# Fitting an antibody to a putative pre-16S rRNA nuclease

How does an antibody grip a small hydrophobic patch ringed by charges? It has to cover the alanines and phenylalanine on a helix face while satisfying the acidic, basic and backbone groups around them. That is the problem on this putative pre-16S rRNA nuclease from Gemmataceae.

The target: MTLPARGRLLGIDPGTVRIGLAVCDPDRIIASPHGTYERRSPDADAAFFRQLMKAEQIVGFVVGLPISLNDTEGPKAKESREFAMWLTAETGLPVAFSDERFTSSYAEDSLIAAGVRRDKRKGKRDRIAAQFILQAFLDVK

The starting antibody Fv: VH: EVQLVESGGGLVQPGGSLRLSCAASGFDIDDYSIHWVRKAPGKGLEWVARIYPSTGVTRYADSVKGRFTISADTSKNTAYLQMNSLRAEDTAVYYCSRANEQLLFAFDYWGQGTLVTVSS VL: DIQMTQSPSSLSASVGDRVTITCRASQDIRIELAWYQEKPGKAPKLLIYSATSLQSGVPSRFSGSRSGTDFTLTISSLQPEDFATYYCQQTYIEPLTFGQGTKVEIK

Predicted complex (target, then binder):
């Protein structure tokens, strides 16, 4: 199940509590932060993604895949793959993975450099991390 | 405190134009979708248009497609509705609201509305 | 487009009455329905989201329920401030659509 050649993608920084979101243009050049979604029930989360994919005309997802520095997949990577399987089942759209090693650190450093206060950085960090995940995917392919 | 304040309503002749503003405070419009909803005299609520300011993606009701344009200026934390080729049936109180994705896109805050009257 | 059929269009009730308002969707909208209260000269106010979830700051006498494509707003004991017009809204697919409204009047 592969991504379509064109159309908007939704970049996802998956978490157990909060999910960072980013979208790209239809030509897949620039990733932009979209927002942060706080997880609720599986039914509410599924409704959120189905509505968002229609509203933003999403044709596929890019999910961050945390790989350890020794290139092994741990419990967090398994959770990301399970999330992706669930997402495809609920939306019918394909999911690709992007290596998210260091993306949260880069997002936090970017916000600190811009002078964003700590109490504001948590939400912005999540969607900035999602933006980096998506942009890295766009830049490789 | 979350607030939305509409302005720019008034009396206009059929075929005329108006530009409505929706000034937001207490939140960043870049984090939400912004919607216009109208209530015509003696009628119910009708959804008109929305924008995701973060991406610029827009949608319109069929009744206004091609005549109305929704836009946003995130630096001013303000959304706009440019209304062209106005008709008598566009007469309504126009509300702006934000959709909260966390509440499955329910409109959790609304402005007080601005009246648009299209009359000869 | 999804049509939301709201009933009744109006009702008269006394303070303390149990009031129910129904809304039917023309197709399955899952749980993606909201209820709003509108008073004259004021903006609409969100009461219920996701069909059954009470918005913060809304009194617990308000509740929502779902059975398939039929949705109900219930006010368990009507208060003087509850005399208003109520709208349901589907948030499932654009164009977003509202019911025609139910005016709750004092008997």
């Amino acid at each position: 199940m592969t991504l379509p050649a064109r159309g908007r993608l939704l970049g996802i920084d998956p978490g157990t509590v909060r999910i960072g979101l980013a979208v790209c243009d239809p030509d897949r050049i620039i990733a932009s932060p979209h927002g942060t979604y706080e997880r609720r029930s599986p039914d509410a989360d599924a409704a959120f993604f189905r509505q968002l994919m229609k509203a933003e005309q999403i044709v596929g997802f890019v999910v961050g895949l945390p790989i350890s520095l020794n290139d092994t997949e741990g419990p967090k990577a398994k959770e990301s793959r399970e999330f992706a399987m669930w997402l495809t089942a609920e939306t019918g759209l394909p999911v690709a993975f992007s290596d998210e090693r260091f993306t949260s650190s880069y997002a936090e450093d970017s916000l600190i450099a811009a002078g964003v206060r700590r109490d504001k950085r948590k939400g912005k960090r999540d969607r900035i991390a999602a933006q980096f995940i998506l942009q890295a995917f766009l830049d490789v392919k | 405190e979350v607030q939305l304040v509409e302005s720019g309503g008034g009396l206009v002749q059929p075929g005329g134009s108006l530009r409505l503003s929706c000034a937001a405070s207490g939140f960043d419009i870049d984090d939400y979708s912004i919607h216009w909803v109208r209530k015509a005299p003696g009628k119910g609520l009708e959804w008109v248009a929305r924008i995701y300011p973060s991406t610029g993606v827009t949608r319109y009701a069929d009744s206004v497609k091609g005549r109305f344009t929704i836009s946003a200026d995130t630096s001013k934390n303000t959304a706009y509705l440019q209304m062209n080729s106005l008709r008598a049936e566009d007469t309504a109180v126009y509300y702006c609201s934000r959709a909260n994705e966390q509440l499955l896109f329910a409109f959790d805050y609304w402005g007080q509305g601005t009246l648009v009257t299209v009359s000869s | 487009d999804i049509q939301m059929t709201q009933s009744p269009s109006s009702l008269s009730a006394s303070v303390g009455d149990r009031v129910t308002i129904t809304c039917r969707a023309s197709q399955d909208i899952r749980i993606e329905l909201a209820w709003y209260q509108e008073k004259p000269g004021k903006a609409p106010k969100l009461l219920i989201y996701s069909a059954t979830s009470l918005q913060s700051g809304v009194p617990s006498r308000f509740s929502g329920s779902r059975s398939g494509t039929d949705f109900t707003l219930t006010i368990s004991s009507l208060q003087p401030e509850d005399f208003a017009t109520y709208y349901c809204q589907q948030t499932y697919i654009e164009p977003l659509t509202f019911g025609q409204g139910t005016k709750v009047e004092i008997k």

Every structure and outcome here is a computed estimate, and nothing has been measured. Numbering runs sequentially along each chain and follows no antibody scheme. Antibody residues are marked heavy or light, and all others are the target's.

At the outset, heavy CDR-H3 lies across the helix around F48 and reaches the strand from H34 to E38. CDR-H2 meets A55 and E56, while the light chain touches A44, A47 and Q51. Each mutant is compared with the parent sequence, meaning the best design so far.

## 1. Heavy 30 and 102, light 50

Is the interaction likely to be reinforced by heavy D30Q + heavy Q102Y + light S50Y? No, it is likely undermined. Heavy Q102, in CDR-H3, rests on Y37 and E38 and hydrogen bonds to the E38 backbone, while the other swapped residues have no steady contact. The mutant has no reliable pose. Losing the glutamine is a plausible cause, though the swaps cannot be separated.

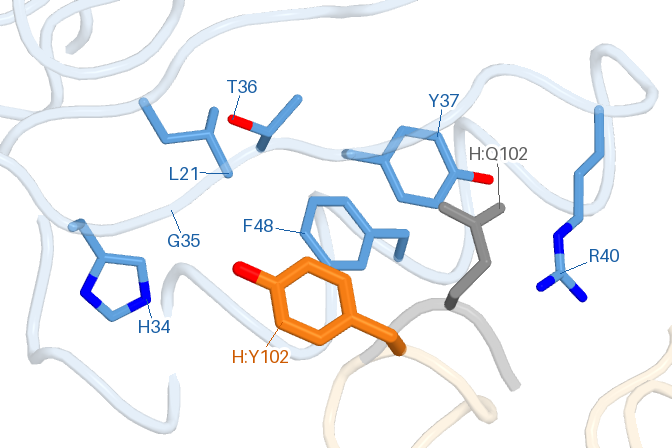
Heavy Q102Y near Y37 and R40, with the old side chain gray, the new one orange and target residues blue. Throughout, dashed lines are the polar contacts of just the one model drawn; the description keeps to bonds found in a majority of the models.

## 2. Heavy 52 and 57

Is heavy Y52V + heavy V57T predicted to be beneficial, detrimental or neutral? Beneficial, and it becomes the parent sequence. In CDR-H2, the tyrosine lies against A55 and E56, whereas the smaller valine keeps only A55. The threonine settles against Q57, where the old valine merely grazed its neighbors. Elsewhere, light Y92 gains R50 and heavy F105 leaves F48. A slimmer, more polar loop may suit this end of the helix, but neither swap can claim the credit.

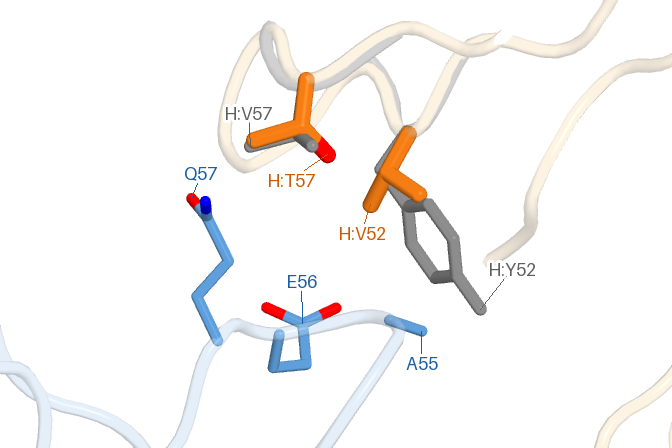
Heavy Y52V + heavy V57T beside A55, E56 and Q57, with the old binder overlaid on the new pose.

## 3. Heavy 54

How does predicted binding shift, if at all, with heavy S54Y? It shifts sharply downward. This CDR-H2 serine hydrogen bonds to E56, and with tyrosine the complex cannot be placed with confidence. Tyrosine also has a hydroxyl, but carries it beyond a large ring, so the position may need something small.

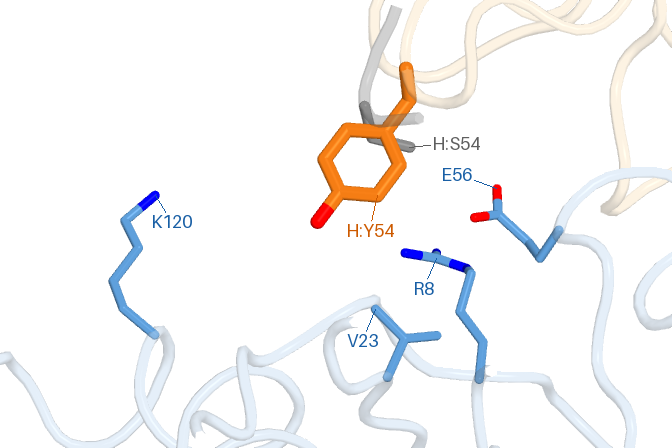
Heavy S54Y with R8, V23, E56 and K120.

## 4. Heavy 102 and 105, light 32

Does heavy Q102F + heavy F105Y + light E32S render the modelled binder less effective? Yes, far less, and no dependable pose remains. In the parent sequence, heavy Q102 lies on Y37 and heavy F105 on Q51 and L52. Light E32, in CDR-L1, touches A47, hydrogen bonds to Q51 and forms a salt bridge with R50. Serine cannot supply that charge, but added bulk in CDR-H3 could equally be responsible.

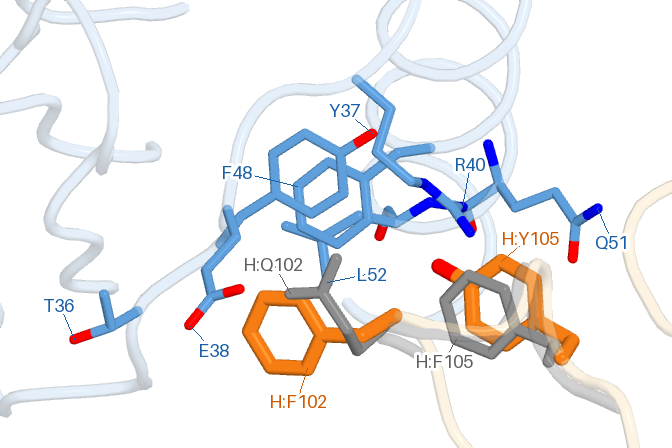
Heavy Q102F + heavy F105Y near Y37, F48, Q51 and L52, overlaid on the parent's pose.

## 5. Heavy 54 and 103, light 50

Put plainly, is heavy S54P + heavy L103D + light S50D expected to help or harm binding? It harms it greatly in the prediction, leaving the pose uncertain. Proline removes the hydroxyl that meets E56 and constrains the loop. Heavy L103 only brushes R40, and light S50 has no steady partner. An acid near an arginine sounds attractive, yet any such benefit fails to show in this combination.

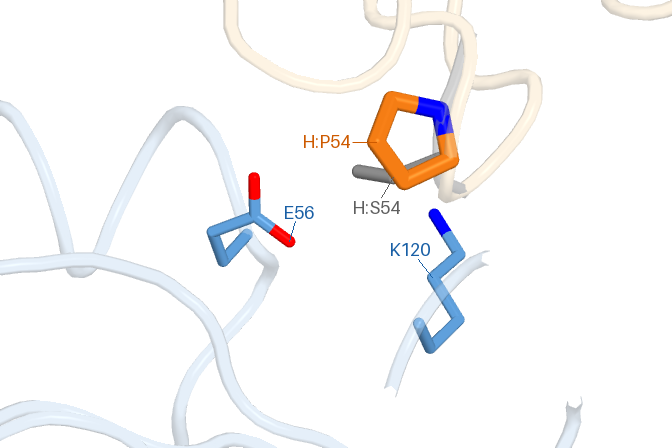
Heavy S54P near E56 and K120, overlaid on the parent's pose.

## 6. Heavy 54

Is heavy S54V likely to strengthen the interaction? No, it likely weakens it severely, and again no convincing pose emerges. Valine is much smaller than tyrosine, but it is branched and cannot hydrogen bond to E56. Taken together, the swaps here suggest a need for a residue that is both small and polar.

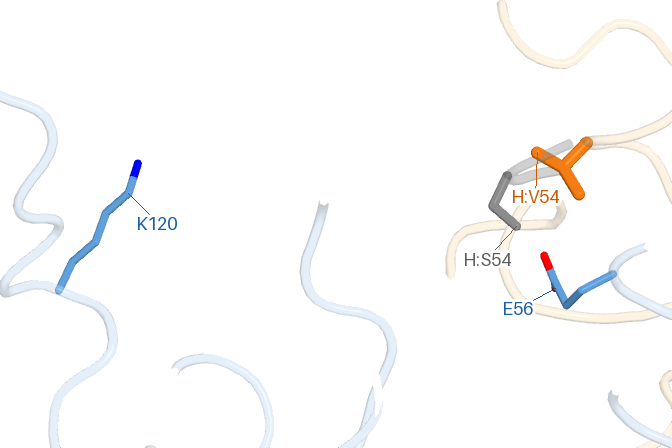
Heavy S54V beside E56 and K120.

## 7. Heavy 30, 102 and 103

Which word fits the predicted effect of heavy D30G + heavy Q102L + heavy L103Y: beneficial, detrimental or neutral? Strongly detrimental, with no trustworthy pose. Heavy D30 has no stable contact to lose. Leucine replaces the amide of heavy Q102 beside Y37, and tyrosine adds bulk near R40. The polar strand edge may tolerate these poorly, though the blame cannot be divided.

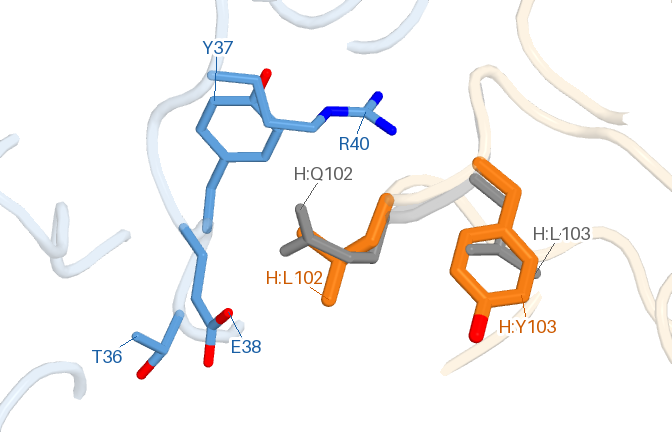
Heavy Q102L + heavy L103Y near Y37, E38 and R40, overlaid on the parent's pose.

## 8. Heavy 105

Which way, if any, does heavy F105L move predicted binding? Sharply upward, and this mutant becomes the parent sequence. Phenylalanine touches Q51 and L52, while leucine keeps only Q51. Around it, the heavy L104 backbone gains a hydrogen bond to Q51, heavy E101 packs against H34, and heavy D31 forms a salt bridge with R127. The smaller side chain probably lets CDR-H3 seat better.

In exchange, heavy T57 leaves Q57, light Y92 comes off R50, and heavy S54 loses its bond to E56. That bond alone, then, is unlikely to explain the sensitivity of heavy 54.

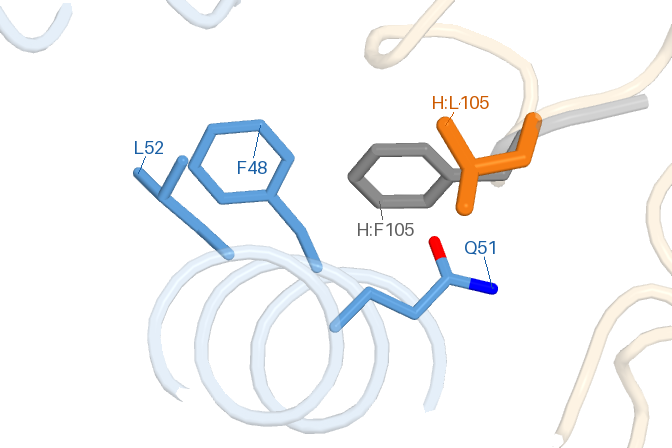
Heavy F105L with F48, Q51 and L52.

## 9. Light 30, 93 and 96

Does light R30K + light I93S + light L96F make the binder less effective in the model? No, more effective, and all three swaps are carried forward. Light R30, in CDR-L1, holds a positive charge close to R50. Lysine is also positive but only skims that residue, which may ease the repulsion. The CDR-L3 positions have no steady target contact before or after, so the contacts cannot explain any part they play.

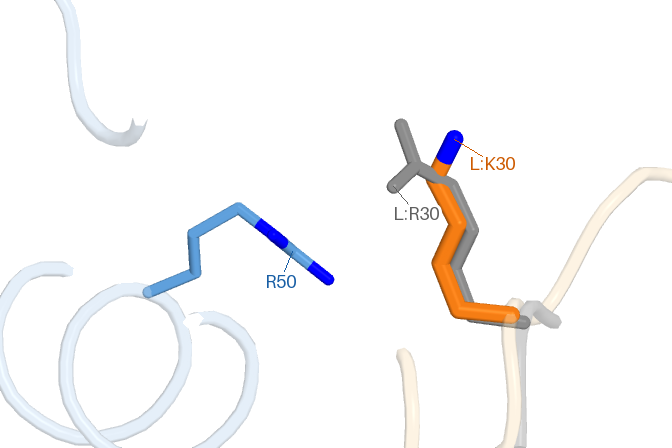
Light R30K beside R50.

## 10. Heavy 52 and 104

Should we expect heavy V52H + heavy L104H to help or harm? The prediction is harm. Heavy L104 covers A44, A47 and F48. Histidine keeps that packing and adds a hydrogen bond to the A44 backbone, while heavy H52 only grazes H34 and E56. However, heavy Q102 and light S50 lose their hydrogen bonds to R40, and light I31 leaves A44. A polar ring on this hydrophobic patch may unsettle its neighbors, although the swap is not tested alone.

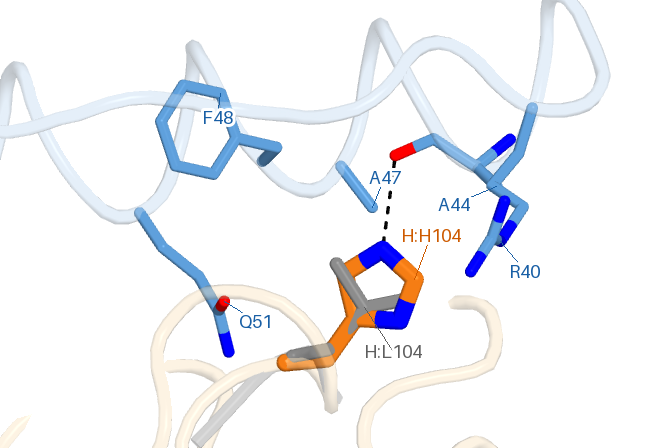
Heavy L104H among R40, A44, A47, F48 and Q51.

## 11. Heavy 103, light 50 and 91

Is the interaction likely to gain from heavy L103E + light S50W + light T91H? No, it likely suffers badly, and the model finds no secure pose. Light S50, in CDR-L2, now hydrogen bonds to R40, which heavy L103 lightly touches. Light T91 bonds to Q51 through its backbone. Large rings in place of these small light-chain residues may crowd the interface, and the new acid does not compensate.

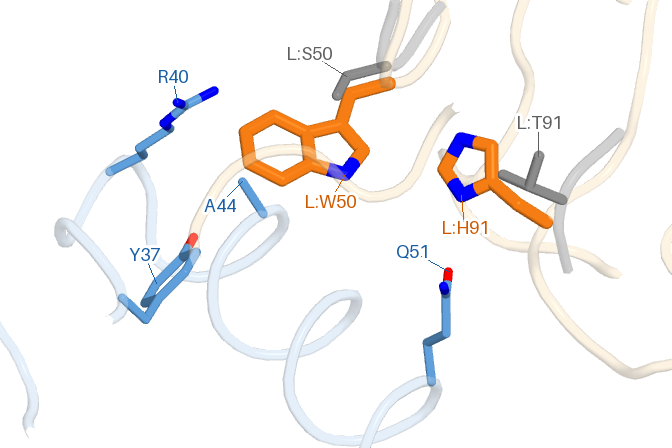
Light S50W + light T91H with Y37, R40, A44 and Q51.

## 12. Heavy 102

Is heavy Q102F, on its own, computed to be beneficial, detrimental or neutral? Severely detrimental, with no credible pose. The glutamine packs against Y37 and E38, bonds to the E38 backbone, and reaches R40 through its own backbone. Phenylalanine can pack, but its side chain cannot hydrogen bond. This isolated swap suggests that the strand edge suits a flexible, polar partner.

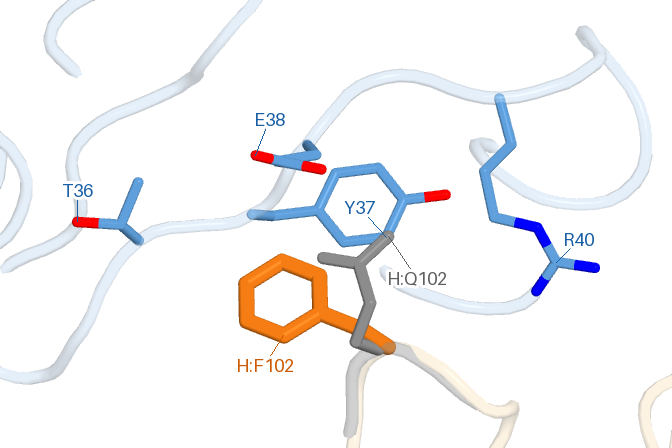
Heavy Q102F near T36, Y37, E38 and R40, overlaid on the parent's pose.

## 13. Heavy 102 and 103

What happens to predicted binding with heavy Q102V + heavy L103W? It drops steeply, and the pose is unresolved. Valine is short and has no amide to offer E38, while tryptophan greatly enlarges a residue at the fringe of R40. The result fits a preference for glutamine at heavy 102, though tryptophan may contribute.

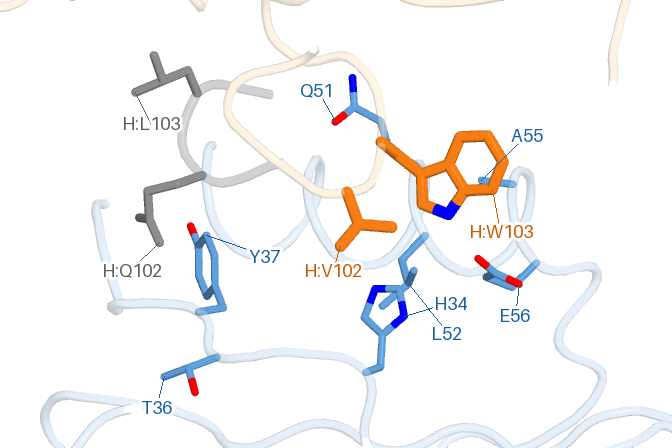
Heavy Q102V + heavy L103W with H34, Y37, Q51 and L52, overlaid on the parent's pose.

## 14. Heavy 55, light 49 and 92

Does heavy T55S + light Y49Q + light Y92P leave the modelled binder less effective? Yes, and the pose shifts. Heavy 55 trades packing on E56 for hydrogen bonds to H34 and the P33 backbone. Light 49, in the framework, loses R40. Proline at light 92 has no backbone NH, and the bond to K54 disappears.

Heavy D28 and heavy D30 gain salt bridges to K124, and the latter's backbone bonds to R127. But heavy E101 stops packing on H34, heavy Q102 loses its E38 bond, and heavy L104 leaves A44. New contacts at the rim apparently do not repay these central losses.

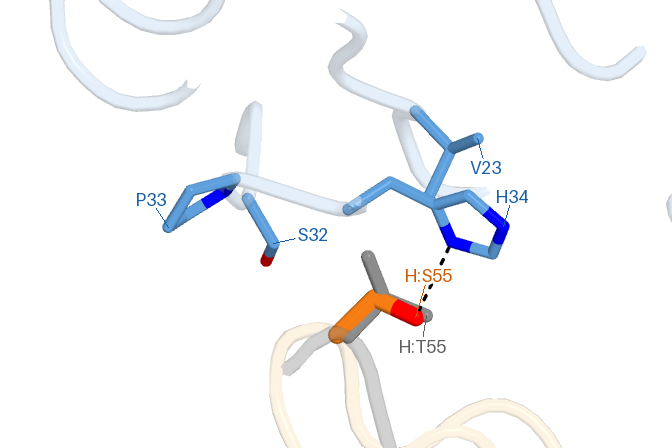
Heavy T55S near S32, P33 and H34, with the old binder overlaid on the new pose.

## 15. Heavy 103, light 49 and 50

Is heavy L103I + light Y49D + light S50F predicted to help or hurt? It hurts greatly in the model, and no firm pose is found. All these positions border R40: heavy L103 brushes it, light Y49 lies against it, and light S50 hydrogen bonds to it. Aspartate offers a complementary charge, but losing the tyrosine ring and serine hydroxyl may cost more.

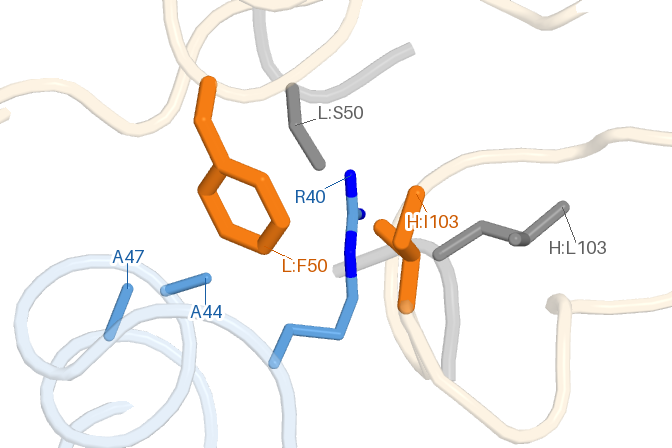
Light S50F + heavy L103I near R40, A44 and A47.

## 16. Light 49 and 53

Is light Y49R + light S53D likely to tighten the interaction? No, it likely loosens it drastically, leaving the pose in doubt. Light Y49 packs against R40, and light S53, in CDR-L2, hydrogen bonds to it. The new arginine could repel R40 or compete with it for the new aspartate. Either swap might be responsible.

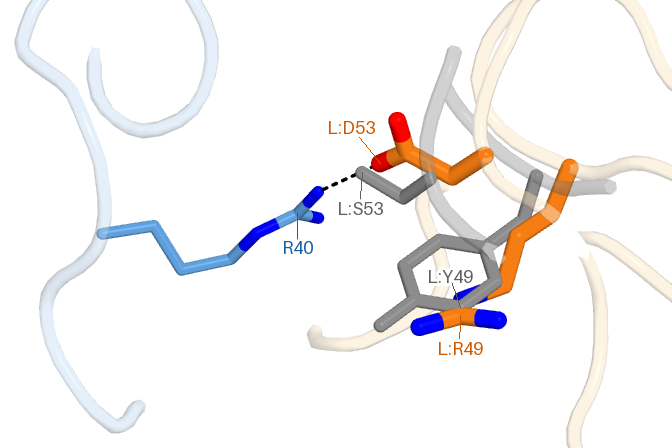
Light S53D + light Y49R around R40.

## 17. Light 92

Does light Y92D come out as beneficial, detrimental or neutral in the prediction? About neutral, so the parent sequence stays. This CDR-L3 residue keeps its backbone hydrogen bond to K54 and adds a salt bridge, while light S93 also gains a bond to K54. Exposed charges already interact well with water, which may explain the lack of a net gain.

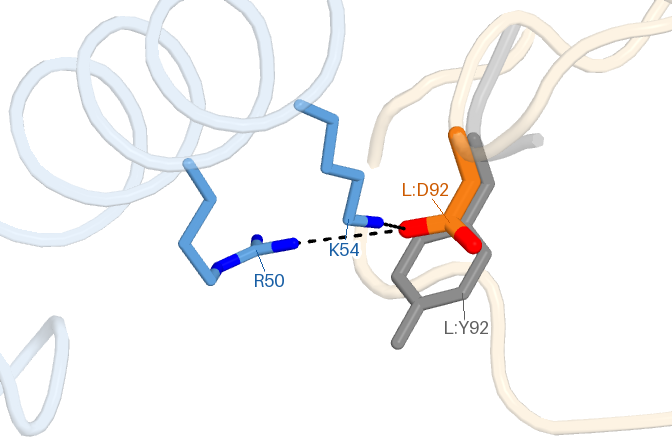
Light Y92D beside R50 and K54.

## What this target wants from a binder

The best design is mutant 9, carrying heavy Y52V + V57T + F105L and light R30K + I93S + L96F. It has a confidently modelled interface and is predicted to bind far better than the start.

Its sequence: VH: EVQLVESGGGLVQPGGSLRLSCAASGFDIDDYSIHWVRKAPGKGLEWVARIVPSTGTTRYADSVKGRFTISADTSKNTAYLQMNSLRAEDTAVYYCSRANEQLLLAFDYWGQGTLVTVSS VL: DIQMTQSPSSLSASVGDRVTITCRASQDIKIELAWYQEKPGKAPKLLIYSATSLQSGVPSRFSGSRSGTDFTLTISSLQPEDFATYYCQQTYSEPFTFGQGTKVEIK

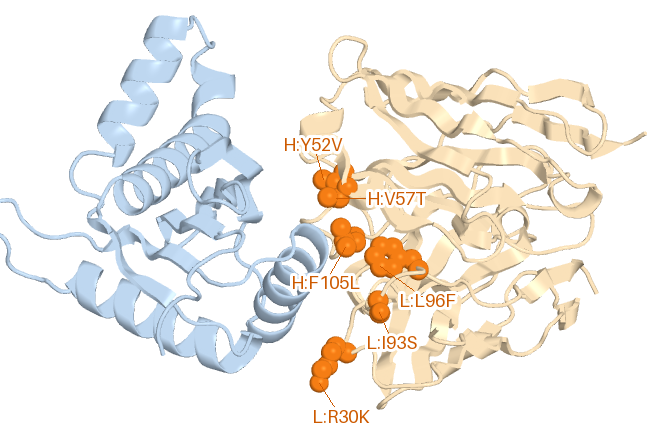
The final complex, with the target pale blue, the binder pale orange and side chains changed from the start as orange spheres.

The predictions favor an interface centered on CDR-H3: heavy E101 against H34 and F48, the polar glutamine at heavy 102 along the strand, and hydrophobic heavy L104 over A44, A47 and F48. At heavy 105, beside Q51, they strongly prefer leucine to phenylalanine.

Around this core, the favored design pairs acidic heavy D31 with R127, rests heavy T55 on E56 and keeps serine at heavy 54. It surrounds R40 with the ring of light Y49 and the small hydroxyls of light S50 and light S53. Light I31 and light E32 lie on the helix, while the backbones of light 91 and light 92 bond to Q51 and K54.

The predictions argue against hydrophobic replacements at heavy 54 or heavy 102 and, less directly, against bulk or new charges around R40. Above all, they favor keeping CDR-H3 well seated over adding bonds at the rim.